Biochemist: A phenylalanine, set among isoleucines and bordered by acidic residues, marks the site on our target, an acyl carrier protein from Bacillota.

The target sequence: MNNVEMKVVSILKEYSDKKDLSGAQILNNDFRGLGVNSLNFIKIVVAIEEEFDIVFDDSQINYELFGNVQDIVSLVEKELNNKEE

The starting 94-residue minibinder: QSAELRVALLIRDVFRKSGQSARAIKKFLDGFDDKIFQELVEIYLNRRSASREELRRAIARVLRRFRAKGVPPEDIELLRKAIQLMLDERSARQ

Structural biologist: Every binding effect we discuss, like every structure, is computed rather than measured. Binder helix 1 covers target Phe41, Ile42, Ile61 and Tyr63, while helix 2 runs from target Lys43 to Glu50. Each round changes the reference, meaning the best binder so far.

Biochemist: Are L5A, L9H, A22I and D30F together deleterious to binding?

Structural biologist: Yes, strongly so in the prediction. Binder Ala5 loses leucine's contacts with target Phe41 and Ile42, and binder His9 leaves target Ile42 and Ile61 for Asp58. Binder Ile22 keeps alanine's partners, while Phe30 replaces a salt bridge to target Lys43 with packing. Stripping hydrophobic cover from helix 1 probably contributes. The reference stays.

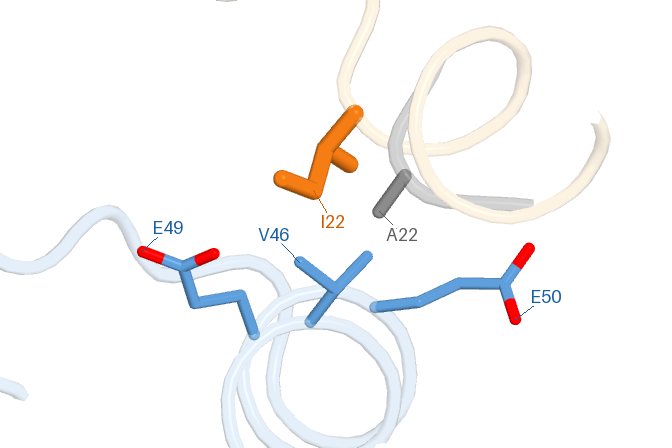
A22I by target Val46, Glu49 and Glu50, with the old side chain gray, the new orange and target residues blue. Each close-up shows one of several predicted models, with close polar atoms joined by dashes; the text counts only contacts that most of the models share.

Biochemist: Would Q1F, L5M, L9F and F37W tighten or loosen the grip?

Structural biologist: Loosen it, by prediction, so none is kept. Binder Met5 loses target Ile42, while binder Phe9 adds contact with target Asp58, whose salt bridge to binder Arg12 disappears. Binder Phe1 shifts from target Tyr63 to Asn62, and binder Trp37 stays on target Leu39. The added rings apparently fail to offset the losses.

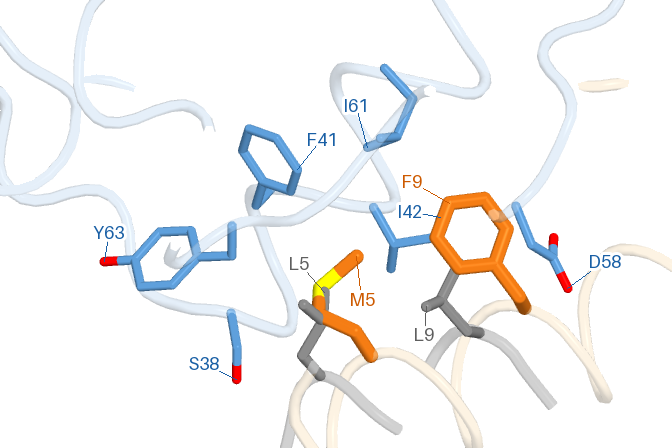
L5M and L9F with target Phe41, Ile42, Asp58, Ile61 and Tyr63.

Biochemist: Label A22L with R23M as gain, loss or neutral.

Structural biologist: A predicted loss. In binder helix 2, Leu22 reaches target Val46 and Ala47, but Met23 makes no lasting contact where arginine pairs with target Glu50. Removing that charge pair may be the cost.

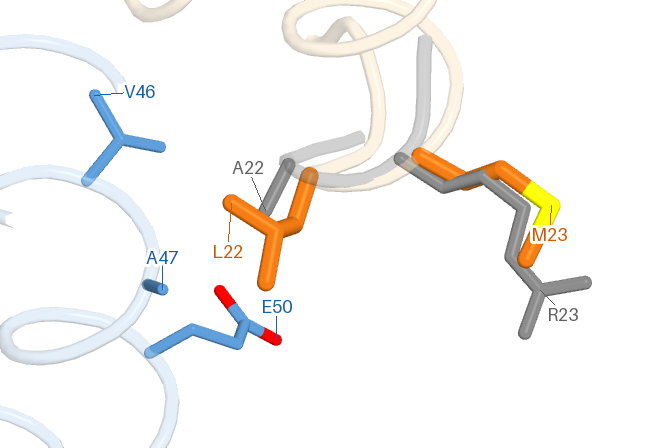
A22L and R23M by target Val46, Ala47 and Glu50, with the old binder overlaid on the new pose.

Biochemist: Does A8V with A22R improve binding, or is it a liability?

Structural biologist: A large computed liability. Binder Arg22 gains a salt bridge to target Asp53 and a hydrogen bond to the Ile54 backbone. However, binder Val8 loses target Leu39, and binder Leu9 loses target Ile42. The small alanines may let the helices sit closer.

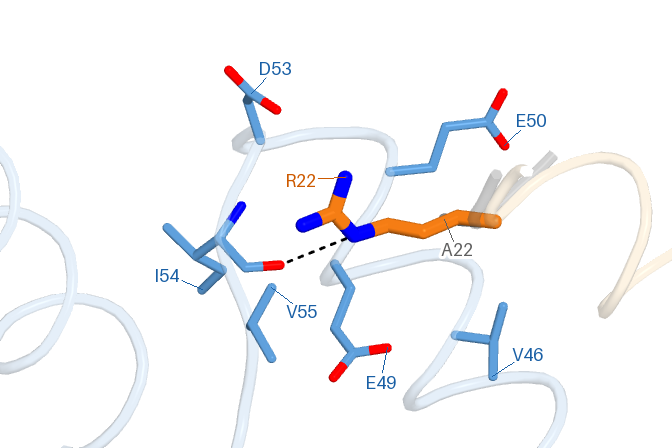
A22R with target Glu49, Glu50, Asp53 and Ile54.

Biochemist: I only have budget for improvements. Does D13N with F32V qualify?

Structural biologist: It qualifies; predicted binding goes up. Binder Asp13 sits near the like charge of target Asp58, whereas neutral Asn13 hydrogen-bonds to it. In a binder loop, Val32 settles against target Leu39, which phenylalanine only grazes. Binder Asp30 also switches from target Lys43 to Tyr15. Relieved repulsion is plausible, though neither change is isolated. Both enter the reference.

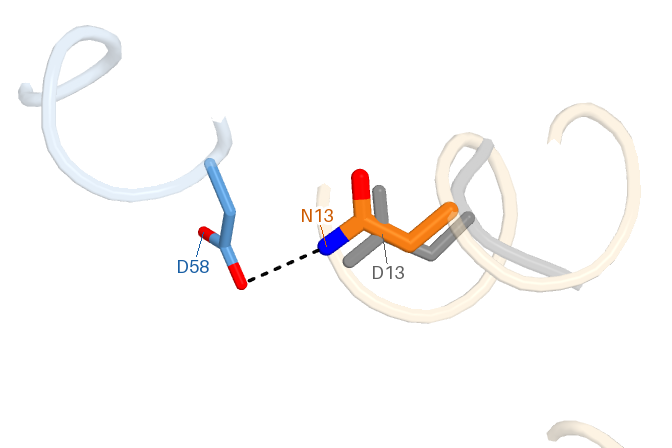
D13N beside target Asp58.

Biochemist: Are L9F, R12Y, R23N and D30W deleterious?

Structural biologist: Yes, severely, as modelled. Binder Tyr12 hydrogen-bonds to target Glu49 but forfeits arginine's salt bridge there and its bond to the target Phe56 backbone. Binder Asn23 loses the salt bridge to target Glu50. Wider packing by binder Phe9 and Trp30 seems a poor substitute, and the reference holds.

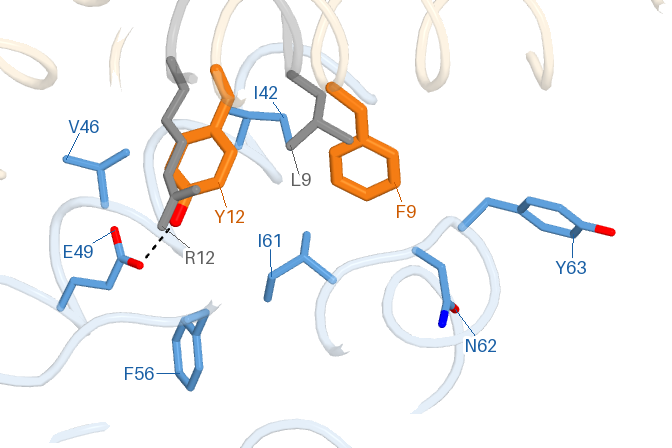
R12Y and L9F with target Ile42, Glu49, Phe56, Ile61 and Tyr63.

Biochemist: Would R6Q with D30M tighten or loosen the grip?

Structural biologist: Likely neither, the prediction says. Binder position 6 has no stable contact either way, and Met30 gives up aspartate's hydrogen bond to target Tyr15. New salt bridges from binder Lys17 and Lys26 to target Asp58 and Glu50 may compensate. Neither change is kept.

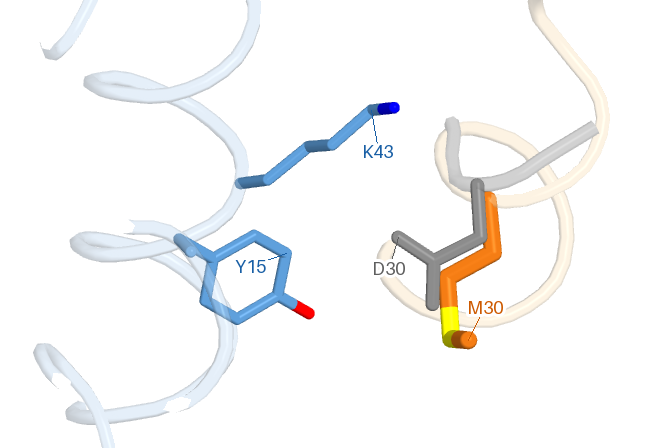
D30M near target Tyr15 and Lys43.

Biochemist: Is L29Q with D30L a gain, a loss or neutral?

Structural biologist: A large predicted loss. Binder Gln29 still rests on target Lys43 and adds a backbone hydrogen bond, while binder Leu30 lets go of target Tyr15. The previous round tolerates losing that bond, so the contacts don't readily explain the size of this drop.

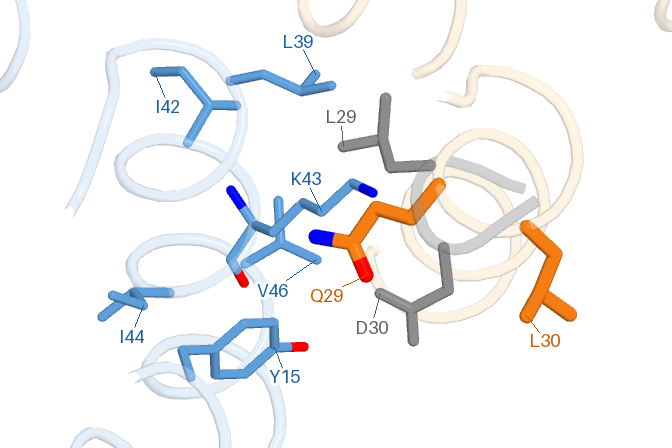
L29Q and D30L with target Tyr15, Leu39 and Lys43.

Biochemist: Does N13K with K26R help binding, or is it a liability?

Structural biologist: Neither; it's computed as neutral. Binder Arg26 keeps target Ala47 and adds salt bridges to Glu14 and Glu50, plus a hydrogen bond to Tyr15. Binder Lys13 loses the hydrogen bond to target Asp58. The effects may cancel, and the reference is unchanged.

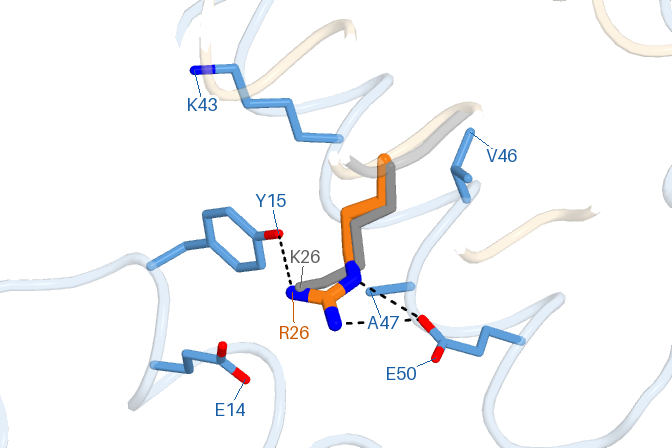
K26R with target Glu14, Tyr15, Ala47 and Glu50.

Biochemist: Do Q1S, S2A, L5F and K26R earn a place in my budget?

Structural biologist: They do; predicted binding rises. Binder Phe5 keeps leucine's partners, target Phe41, Ile42 and Tyr63, and also reaches Ile61, Asn62 and Phe66. A broad ring plausibly suits this aromatic patch. The binder's hydrogen bond to target Ser38 passes from position 2 to the Ser1 backbone. Binder Arg26 pairs with target Glu50, although binder Asn13 loses its hydrogen bond. The credit can't be divided, and all four join the reference.

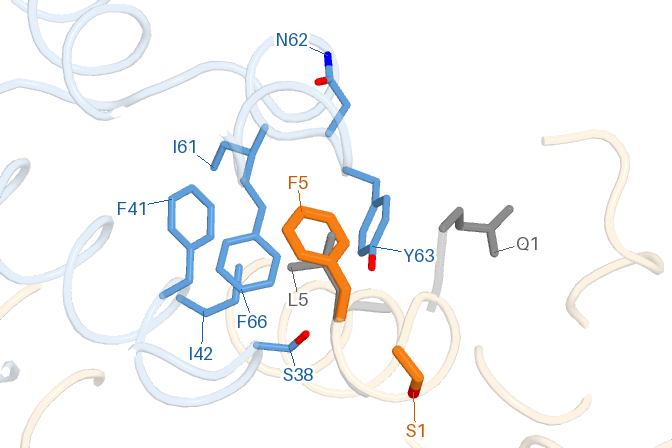
L5F and Q1S with target Ser38, Phe41, Ile42, Ile61, Tyr63 and Phe66.

Biochemist: Is R12E with R23Y deleterious?

Structural biologist: Yes, with a steep predicted drop. Binder Arg12 bridges target Glu49 and Asp58 and bonds to the Phe56 backbone. Glutamate loses all of that and puts a negative charge beside Glu49, probably repelling it. Binder Tyr23 only brushes target Glu50.

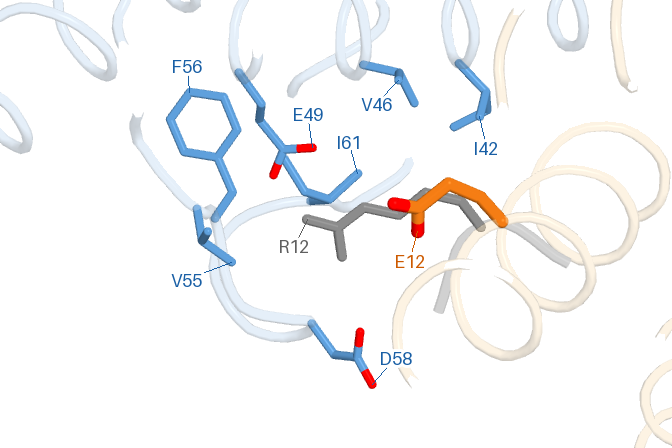
R12E with target Ile42, Glu49, Phe56 and Asp58.

Biochemist: Would S1L with F37L tighten or loosen the hold?

Structural biologist: Neither is expected, so the reference stands. Binder Leu1 keeps the bond to target Ser38, which uses the binder's backbone and needs no particular side chain. Binder Leu37 lies against target Leu39, as phenylalanine does.

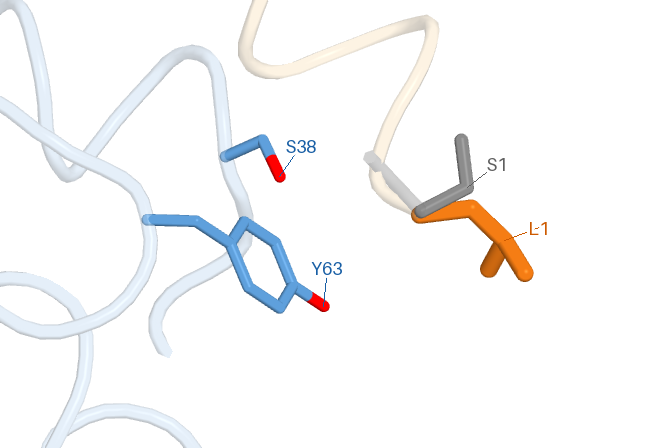
S1L near target Ser38 and Tyr63.

Biochemist: How would you label R12K, N46Q, A58Y and D88A together?

Structural biologist: A modelled loss. Binder Lys12 keeps the salt bridge to target Glu49 but loses Asp58, Ile61 and the Phe56 backbone. The other changed positions make no persistent target contact. That suggests lysine's single amino group can't replace arginine's branched guanidinium, though effects on the binder's fold remain possible.

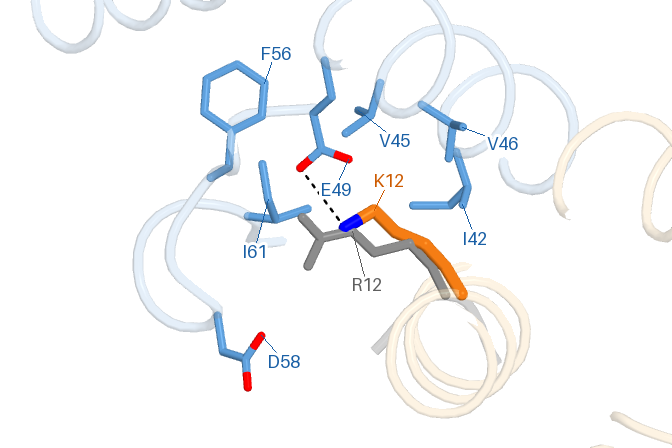
R12K with target Glu49, Phe56, Asp58 and Ile61.

Biochemist: Is F37H with Q38G an improvement or a liability?

Structural biologist: It improves predicted binding, and both changes enter the reference. In binder helix 3, His37 still contacts target Leu39, while position 38 stays off the target. Nearby, binder Val32 gains packing against target Leu39 and a backbone hydrogen bond to Lys43, and binder Asp34 bonds to target Asn37. Binder Ser1 loses its hydrogen bond and Asp30 its salt bridge. The benefit may be indirect, through a resettled loop.

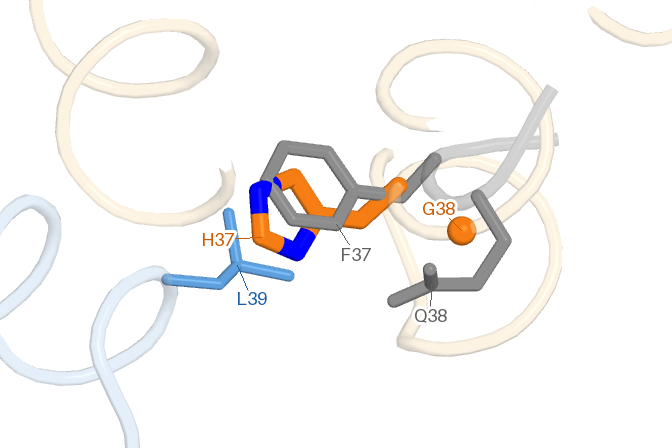
F37H and Q38G with target Leu39.

Biochemist: Would E4K, R16H, R26A and V32D qualify for my budget?

Structural biologist: They wouldn't; computed binding falls sharply. Binder Ala26 loses salt bridges to target Glu14 and Glu50, and binder Asp32 parts from target Leu39 and Lys43, perhaps because a carboxylate suits a leucine neighbour poorly. Binder positions 4 and 16 keep their contacts, making them less likely culprits.

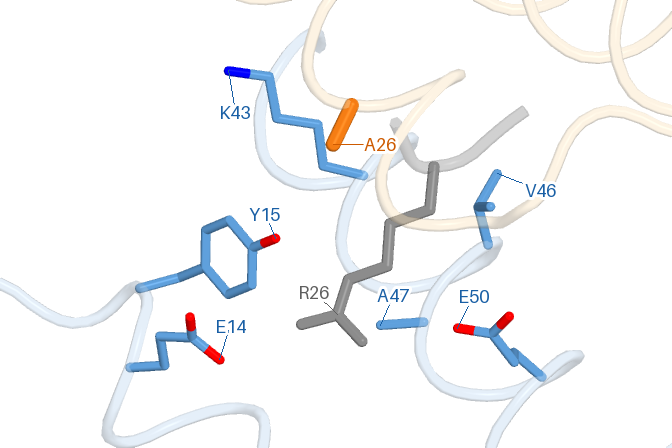
R26A with target Glu14, Lys43, Ala47 and Glu50.

Biochemist: Is R12K with R26H deleterious?

Structural biologist: Yes, by prediction, so neither is kept. Binder Lys12 again loses target Asp58 and the Phe56 backbone. Binder His26 hydrogen-bonds to target Tyr15 but gives up both of arginine's salt bridges, as might be expected of a shorter, mostly uncharged side chain.

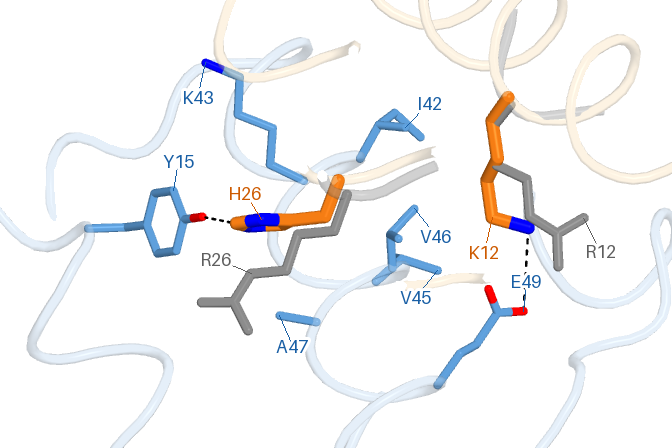
R12K and R26H with target Tyr15, Ile42, Lys43, Ala47 and Glu49.

Biochemist: Which design comes out best overall?

Structural biologist: The one carrying Q1S, S2A, L5F, D13N, K26R, F32V, F37H and Q38G. Its predicted binding is far better than the start's, and its interface is modelled with confidence.

Its sequence: SAAEFRVALLIRNVFRKSGQSARAIRKFLDGVDDKIHGELVEIYLNRRSASREELRRAIARVLRRFRAKGVPPEDIELLRKAIQLMLDERSARQ

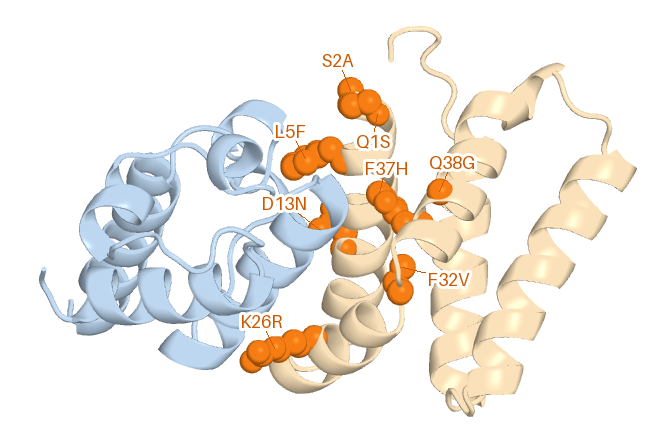
The final complex, with the target pale blue, the binder pale orange and side chains that differ from the start as orange spheres.

Biochemist: So what does this target want from a binder?

Structural biologist: Since the changes come in groups, individual preferences are inferred. The predictions favor hydrophobic cover around target Phe41, Ile42 and Ile61, supplied by an aromatic ring at binder position 5, a small Ala8 and Leu9. They favor arginine facing the target's acids: binder Arg12 for Glu49 and Asp58, binder Arg23 for Glu50, and binder Arg26 for Glu14 and Glu50. They also favor a neutral Asn13, a small Ala22, and Leu29 on the binder, with Val32 and His37 against target Leu39.

They disfavor acidic side chains at binder positions 12, 13 and 32, shrinking position 5, rings at 9 and bulk at 22. Every variant that replaces binder Arg12, even with lysine, is predicted to bind worse.